# Mutating a minibinder against the small subunit of exodeoxyribonuclease 7

The target was the exodeoxyribonuclease 7 small subunit from Parahaliea aestuarii.

Target sequence: MVGIILPQLRSPPMATKKNTPTFAQKLTSLEQIVATLEDTSTSLETSIAEFEQGVNLVRSAQEELSKTEQKVQELLASSGKENGKATE

Starting binder: NIIKEELEKILKEKLKKDLKKLYERTENLALAMYKRFADHPDDPGFVEIFKRPIGELFELLLEAMKALEKAEEKEKEEEEEEEEEEEKEDK

Every structure and every effect on binding described here came from computation, with no experiment behind it.

Candidate 1. The starting binder, which served as the reference, received D18→N, L60→F and K74→R. D18 had rested against target F23 and L65, L60 against target Q62, and K74 had no lasting contact. The variant's predicted association with the target was on par with the reference's, so the mutations were not kept. N18 and F60 had the same partners as their predecessors, and R74 still had none. Added packing by binder R36 and I49 brought no evident benefit.

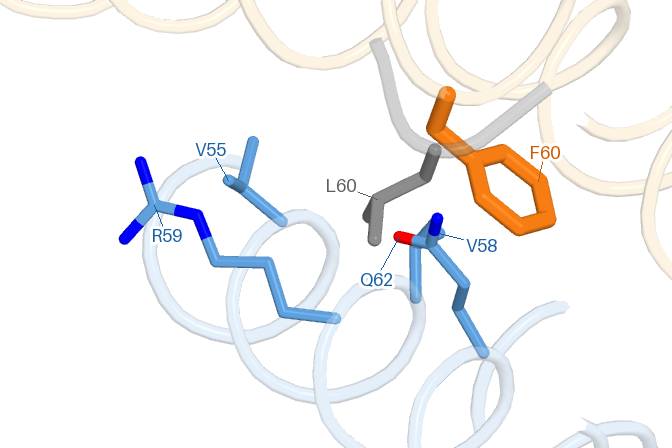
Binder L60→F near target V55, V58, R59 and Q62, with the old side chain in gray, the new one in orange and target residues in blue. Here and below, any dashes link polar atoms that lie close in one sampled model; a bond that most other predictions lack is treated as absent in the text.

Candidate 2. K4→W replaced a lysine early in the binder's first helix that had hydrogen-bonded to target S79. Compared with the reference, it produced equivalent predicted binding and was set aside. The tryptophan lay against target L75 and S79, so new nonpolar contact may have roughly offset the lost hydrogen bonding.

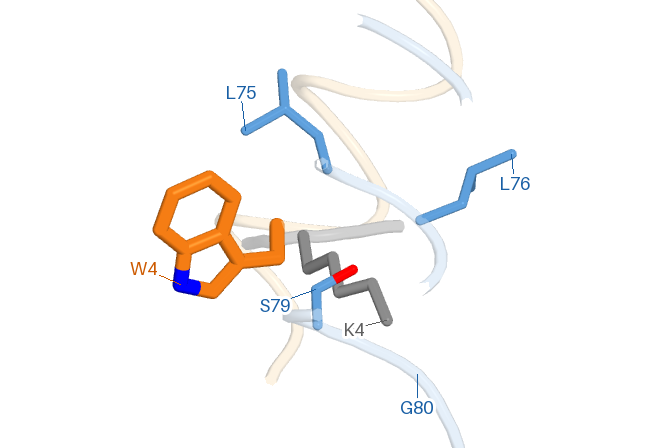
Binder K4→W with target L75, L76, S79 and G80.

Candidate 3. K12→Y changed a first-helix residue that had no consistent partner on the target. Under this mutation, predicted affinity went up, and the candidate became the reference. The tyrosine formed a hydrogen bond to target Q73. Its rigid ring probably held a polar group in place where the flexible lysine had not settled.

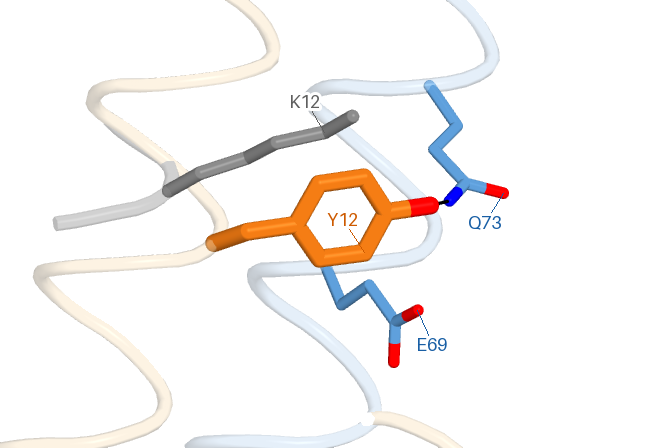
Binder K12→Y with target E69 and Q73.

Candidate 4. L22→A, L29→M and R36→W all fell along the binder's first helix. L22 had nestled among target F23, L27, V58, A61 and Q62, and L29 against target V34, F51 and G54. R36 had hydrogen-bonded to target S47 and the backbone of D39 and T42. The combination was predicted to be very unfavorable for binding and was discarded. No reliable bound arrangement emerged. Shrinking L22 plausibly left a hydrophobic cavity, and tryptophan may have suited the polar site poorly, but neither effect was isolated.

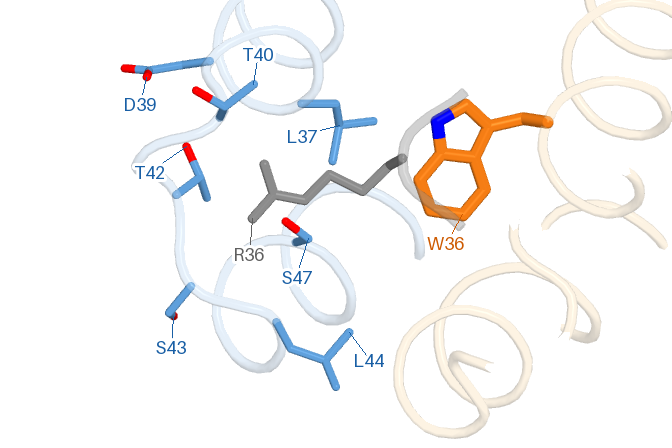
Binder R36→W, overlaid on the reference pose, near target L37, D39, T42 and S47.

Candidate 5. This candidate combined K4→E, P44→S and A67→H. K4 had touched target L76 and S79, bonding to the latter's backbone, while P44 and A67 in the second helix had no regular contacts. The variant's modelled association was favored over the reference's, and all three mutations were carried forward. H67 hydrogen-bonded to target E69, E4 only grazed target S79 and G80, and S44 stayed free. Binder D43 also came against target L44. The histidine's bond offered a plausible explanation, though the gain belonged to the set as a whole.

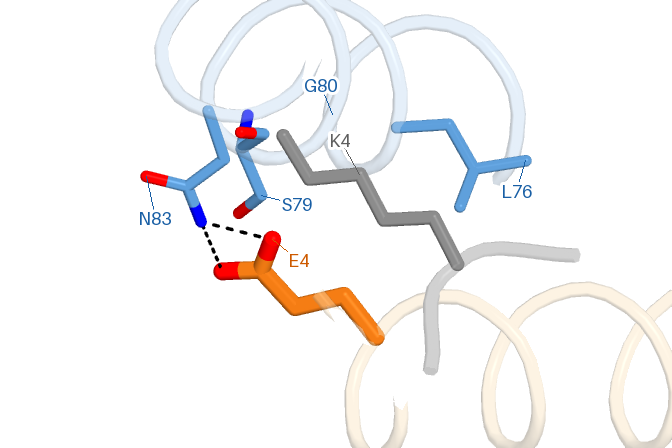
Binder K4→E with target L76, S79, G80 and N83.

Candidate 6. Next came N1→S, D18→K, K21→E and E89→N. D18 had lain against target F23 and L65, and K21 against target L27, whereas N1 and E89 made no stable contact. Relative to the reference, these mutations produced tighter predicted binding, and this design took its place. The mutated positions showed no change of partners. Elsewhere, binder E8 gained a hydrogen bond to target Q73, binder A32 met target V34, and binder H67 packed against target E69. The charge swaps may have subtly adjusted the fit, but the contacts did not single out a cause.

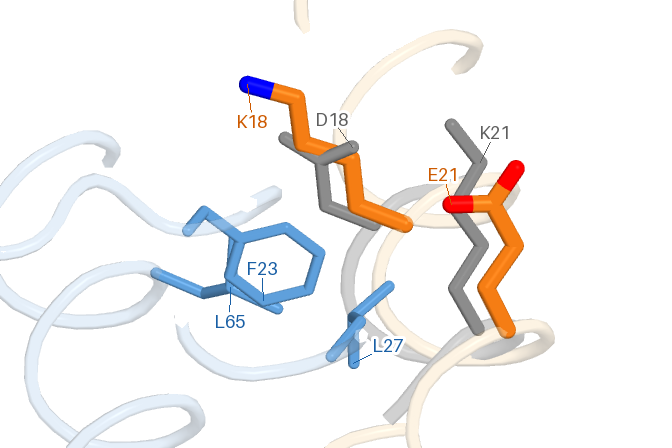
Binder D18→K and K21→E with target F23, L27 and L65.

Candidate 7. R36→K exchanged one positive side chain for another where the arginine had hydrogen-bonded to target S47. Predicted affinity went down, and the arginine was retained. The lysine touched target L37 and S47 and bonded to the backbone of target L37, D39 and T42, while the E8 and A32 contacts gained in candidate 6 disappeared. Charge alone was apparently insufficient. Arginine's longer reach and flat guanidinium group may have positioned the helix better.

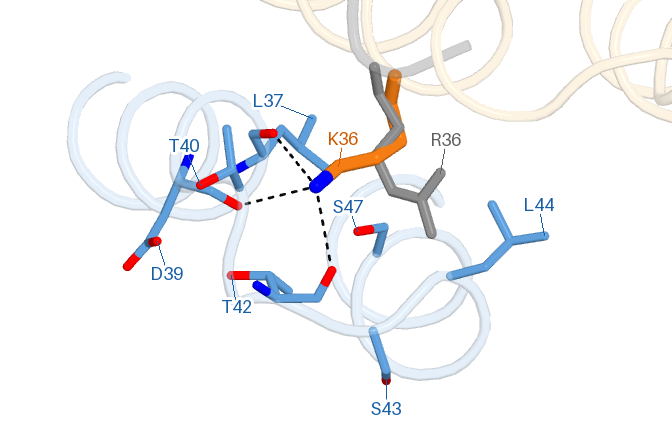
Binder R36→K with target L37, D39, T42 and S47.

Candidate 8. L19→K put a charge in place of a first-helix leucine that had packed against target L65. The mutation was predicted to be strongly unfavorable for binding and was dropped. The lysine still touched L65 and formed a salt bridge with target E69. However, binder Y12, which in the reference both touched and hydrogen-bonded to E69, lost that partner. The lysine probably competed for the glutamate and paid a price for shedding water beside a hydrophobic residue. A new salt bridge therefore did not guarantee a better design.

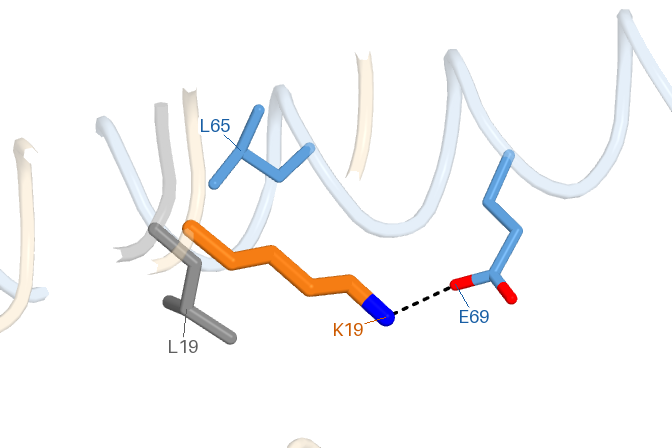
Binder L19→K with target L65 and E69.

Candidate 9. E4→L, K18→W, T26→W and R36→S were introduced together. On the target, E4 had hydrogen-bonded to S79 in the reference, K18 had touched F23 and L65, T26 had just brushed V58, and R36 had bonded to S47. The variant's computed association was heavily disfavored, so the reference stood. The complex could not be modelled with confidence. The tryptophans may have crowded the interface, and serine may have been too short to replace arginine, but their effects could not be separated.

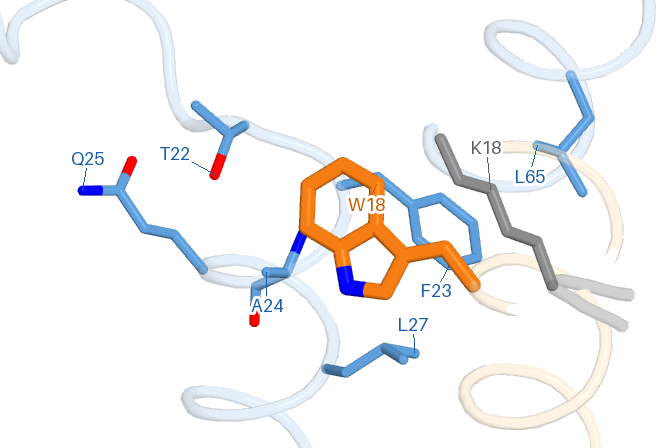
Binder K18→W, overlaid on the reference pose, near target F23, A24, L27 and L65.

Candidate 10. Y12→F removed only the hydroxyl from a tyrosine that had hydrogen-bonded to target E69 and Q73 and leaned on E69. Compared with the reference, it produced much looser predicted binding and was rejected. The phenylalanine made only glancing contact with target L76. Binder E8 also lost its bond to Q73, and binder H67 its packing against E69. Together with candidate 3, this suggested that the hydroxyl organized a small polar network that an aromatic ring alone could not sustain.

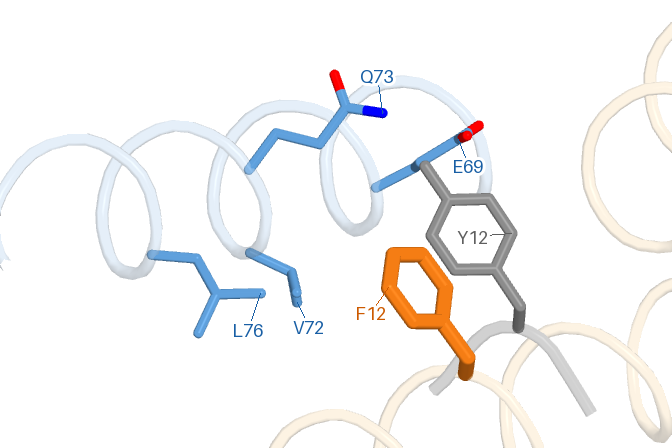
Binder Y12→F with target E69, V72, Q73 and L76.

Candidate 11. A64→L enlarged a second-helix residue that had sat against target Q62. Under this mutation, predicted affinity fell, and the alanine stayed. The leucine found no partner beyond Q62, while contacts shifted as far away as binder E8 and R36. Its bulk may have nudged the helices out of their preferred alignment, although the contacts gave no clear explanation.

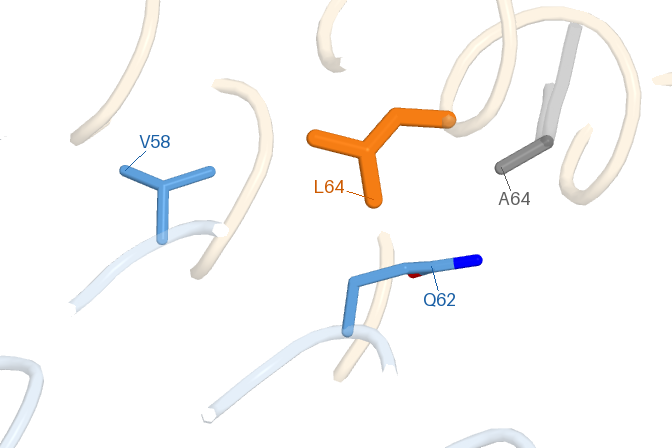
Binder A64→L near target V58 and Q62, with the old binder overlaid on the new pose.

Candidate 12. The mutations were L11→F, L19→F, R25→E and F50→L. On the target, L11 had touched V72, L19 had touched L65, and F50 had covered I48 and F51. R25 had lain along target L30 and formed a salt bridge with E31. The set was predicted to be highly unfavorable for binding and was not adopted. E25 placed a negative charge beside target E31, and L50 no longer reached target I48. F11 added contact with target T68, while F19 stayed on L65. Charge repulsion was a likely contributor, though it was not tested alone.

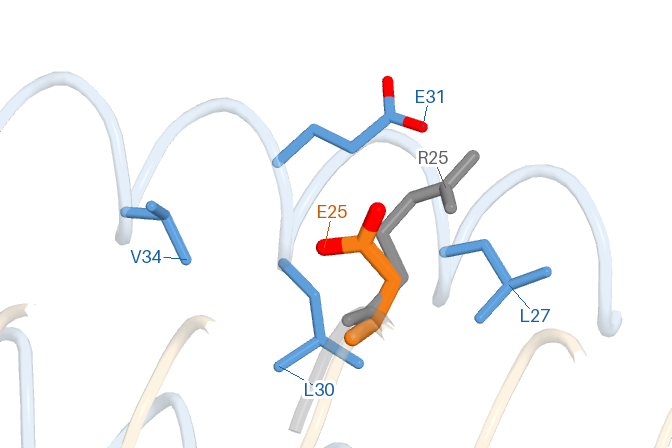
Binder R25→E with target L27, L30, E31 and V34.

Candidate 13. L15→A, D43→P, A64→Q and H67→Y spanned both binder helices. L15 had packed against target L65, T68 and E69, D43 against target L44, and A64 against target Q62. H67 had hydrogen-bonded to target E69. The variant's predicted association was strongly disfavored relative to the reference, which remained in place. No trustworthy pose was obtained. Losing the leucine's hydrophobic bulk, or placing a proline in the second helix, could have contributed, as could the other two changes.

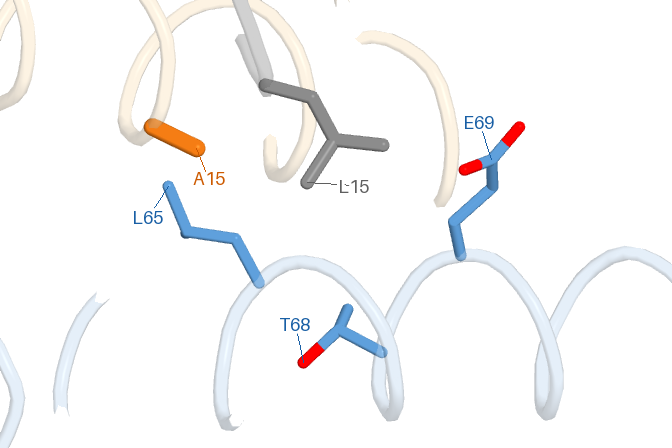
Binder L15→A, overlaid on the reference pose, near target L65, T68 and E69.

Candidate 14. E4→D, L11→K, R25→H and A32→G all altered the first helix. E4 had bonded to target S79, L11 had touched target V72, R25 had paired with target E31, and A32 had rested on target V34 and L37. The mutations produced looser predicted binding than the reference and were left behind. D4 lost the bond to S79, K11 brought a charge near V72, and G32 scarcely met target L37 and E38. H25 held E31 through a hydrogen bond instead of a salt bridge. Several modest losses may have added up.

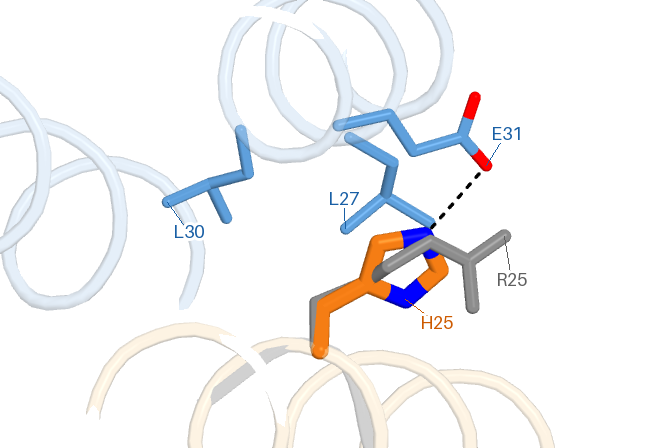
Binder R25→H with target L27, L30 and E31.

Candidate 15. L19→K and R36→K returned, joined by P53→E. The old residues had contacted target L65, S47 and F51, respectively. Predicted affinity dropped sharply, and none of the mutations was kept. K19 again paired with target E69 as binder Y12 lost it, and K36 again bonded to the target's backbone. E53 sat near the like charge of target E52. Each lysine had been predicted to weaken binding on its own, so the effect of E53 remained uncertain.

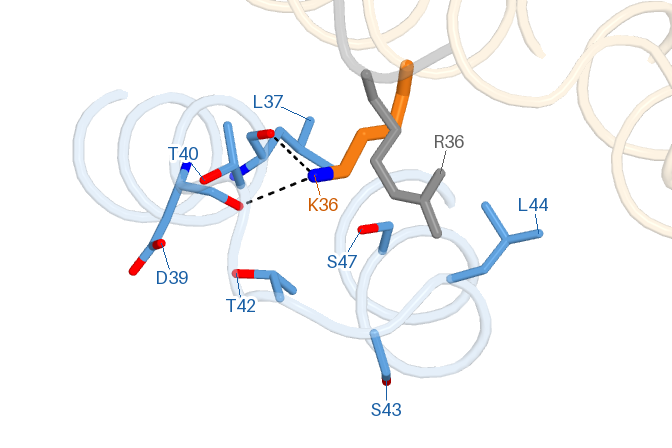
Binder R36→K with target L37, D39, T42 and S47.

Candidate 16. This candidate carried R25→V, D43→M, F58→T and H67→L. R25 had formed its salt bridge with target E31, D43 had touched target L44, and H67 had bonded to target E69. F58 had no persistent target contact. The combination was predicted to be very unfavorable for binding, leaving the reference unchanged. V25 touched only target L30, and L67 merely skimmed target Q73, although M43 gained packing against target I48. The lost polar pairings probably outweighed that gain, and F58→T may also have disturbed the binder's own packing.

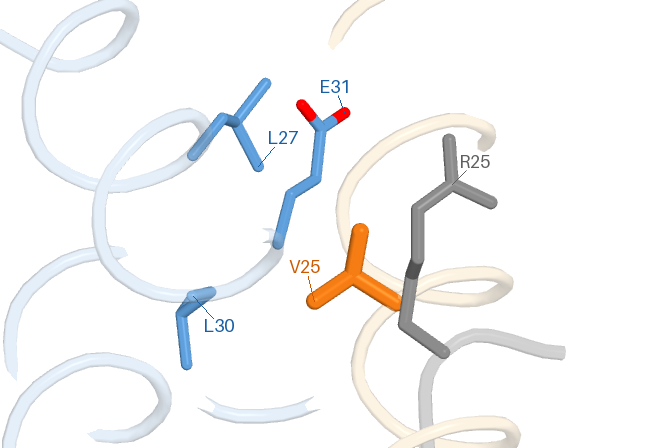
Binder R25→V with target L27, L30 and E31.

The best design overall was candidate 6, which was predicted to bind far better than the starting binder and had a confidently modelled interface. It carried N1→S, K4→E, K12→Y, D18→K, K21→E, P44→S, A67→H and E89→N.

Final binder: SIIEEELEKILYEKLKKKLKELYERTENLALAMYKRFADHPDDSGFVEIFKRPIGELFELLLEAMKHLEKAEEKEKEEEEEEEEEEEKNDK

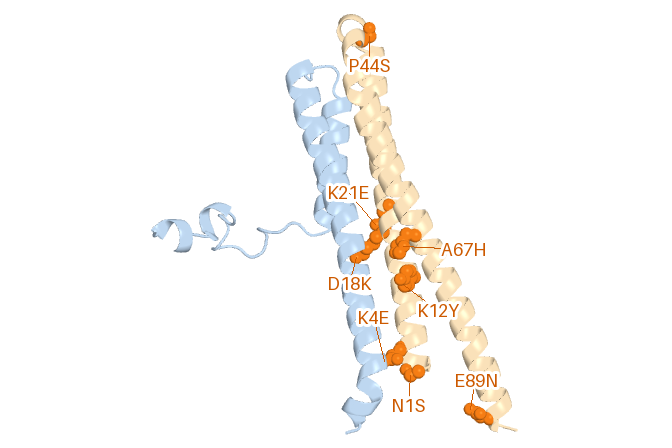
The final complex, with the target in pale blue, the binder in pale orange and side chains that differ from the start as orange spheres.

The predictions favored a binder that covered the target's hydrophobic helical surface with nonpolar side chains. Binder L11, L15, L19 and L22 followed target V72, L65, F23 and V58, while binder L29, A32, M33, F50, I54 and L57 covered target V34, L37, I48, F51 and V55. Of these binder positions, only 19 was mutated alone, and leucine was strongly preferred to lysine.

Around that core, the predictions favored specific polar partners. The clearest were binder Y12, with its hydroxyl bonded to target E69 and Q73, and binder R36 at target S47. Binder R25 opposite target E31 and binder H67 at target E69 also appeared useful, though that evidence came from combined mutations. Position 4 accepted quite different side chains. The changes to avoid were removing the Y12 hydroxyl, placing lysine at 19 or 36, enlarging A64 to leucine and, less certainly, shrinking the core leucines or setting acidic residues beside the target's glutamates.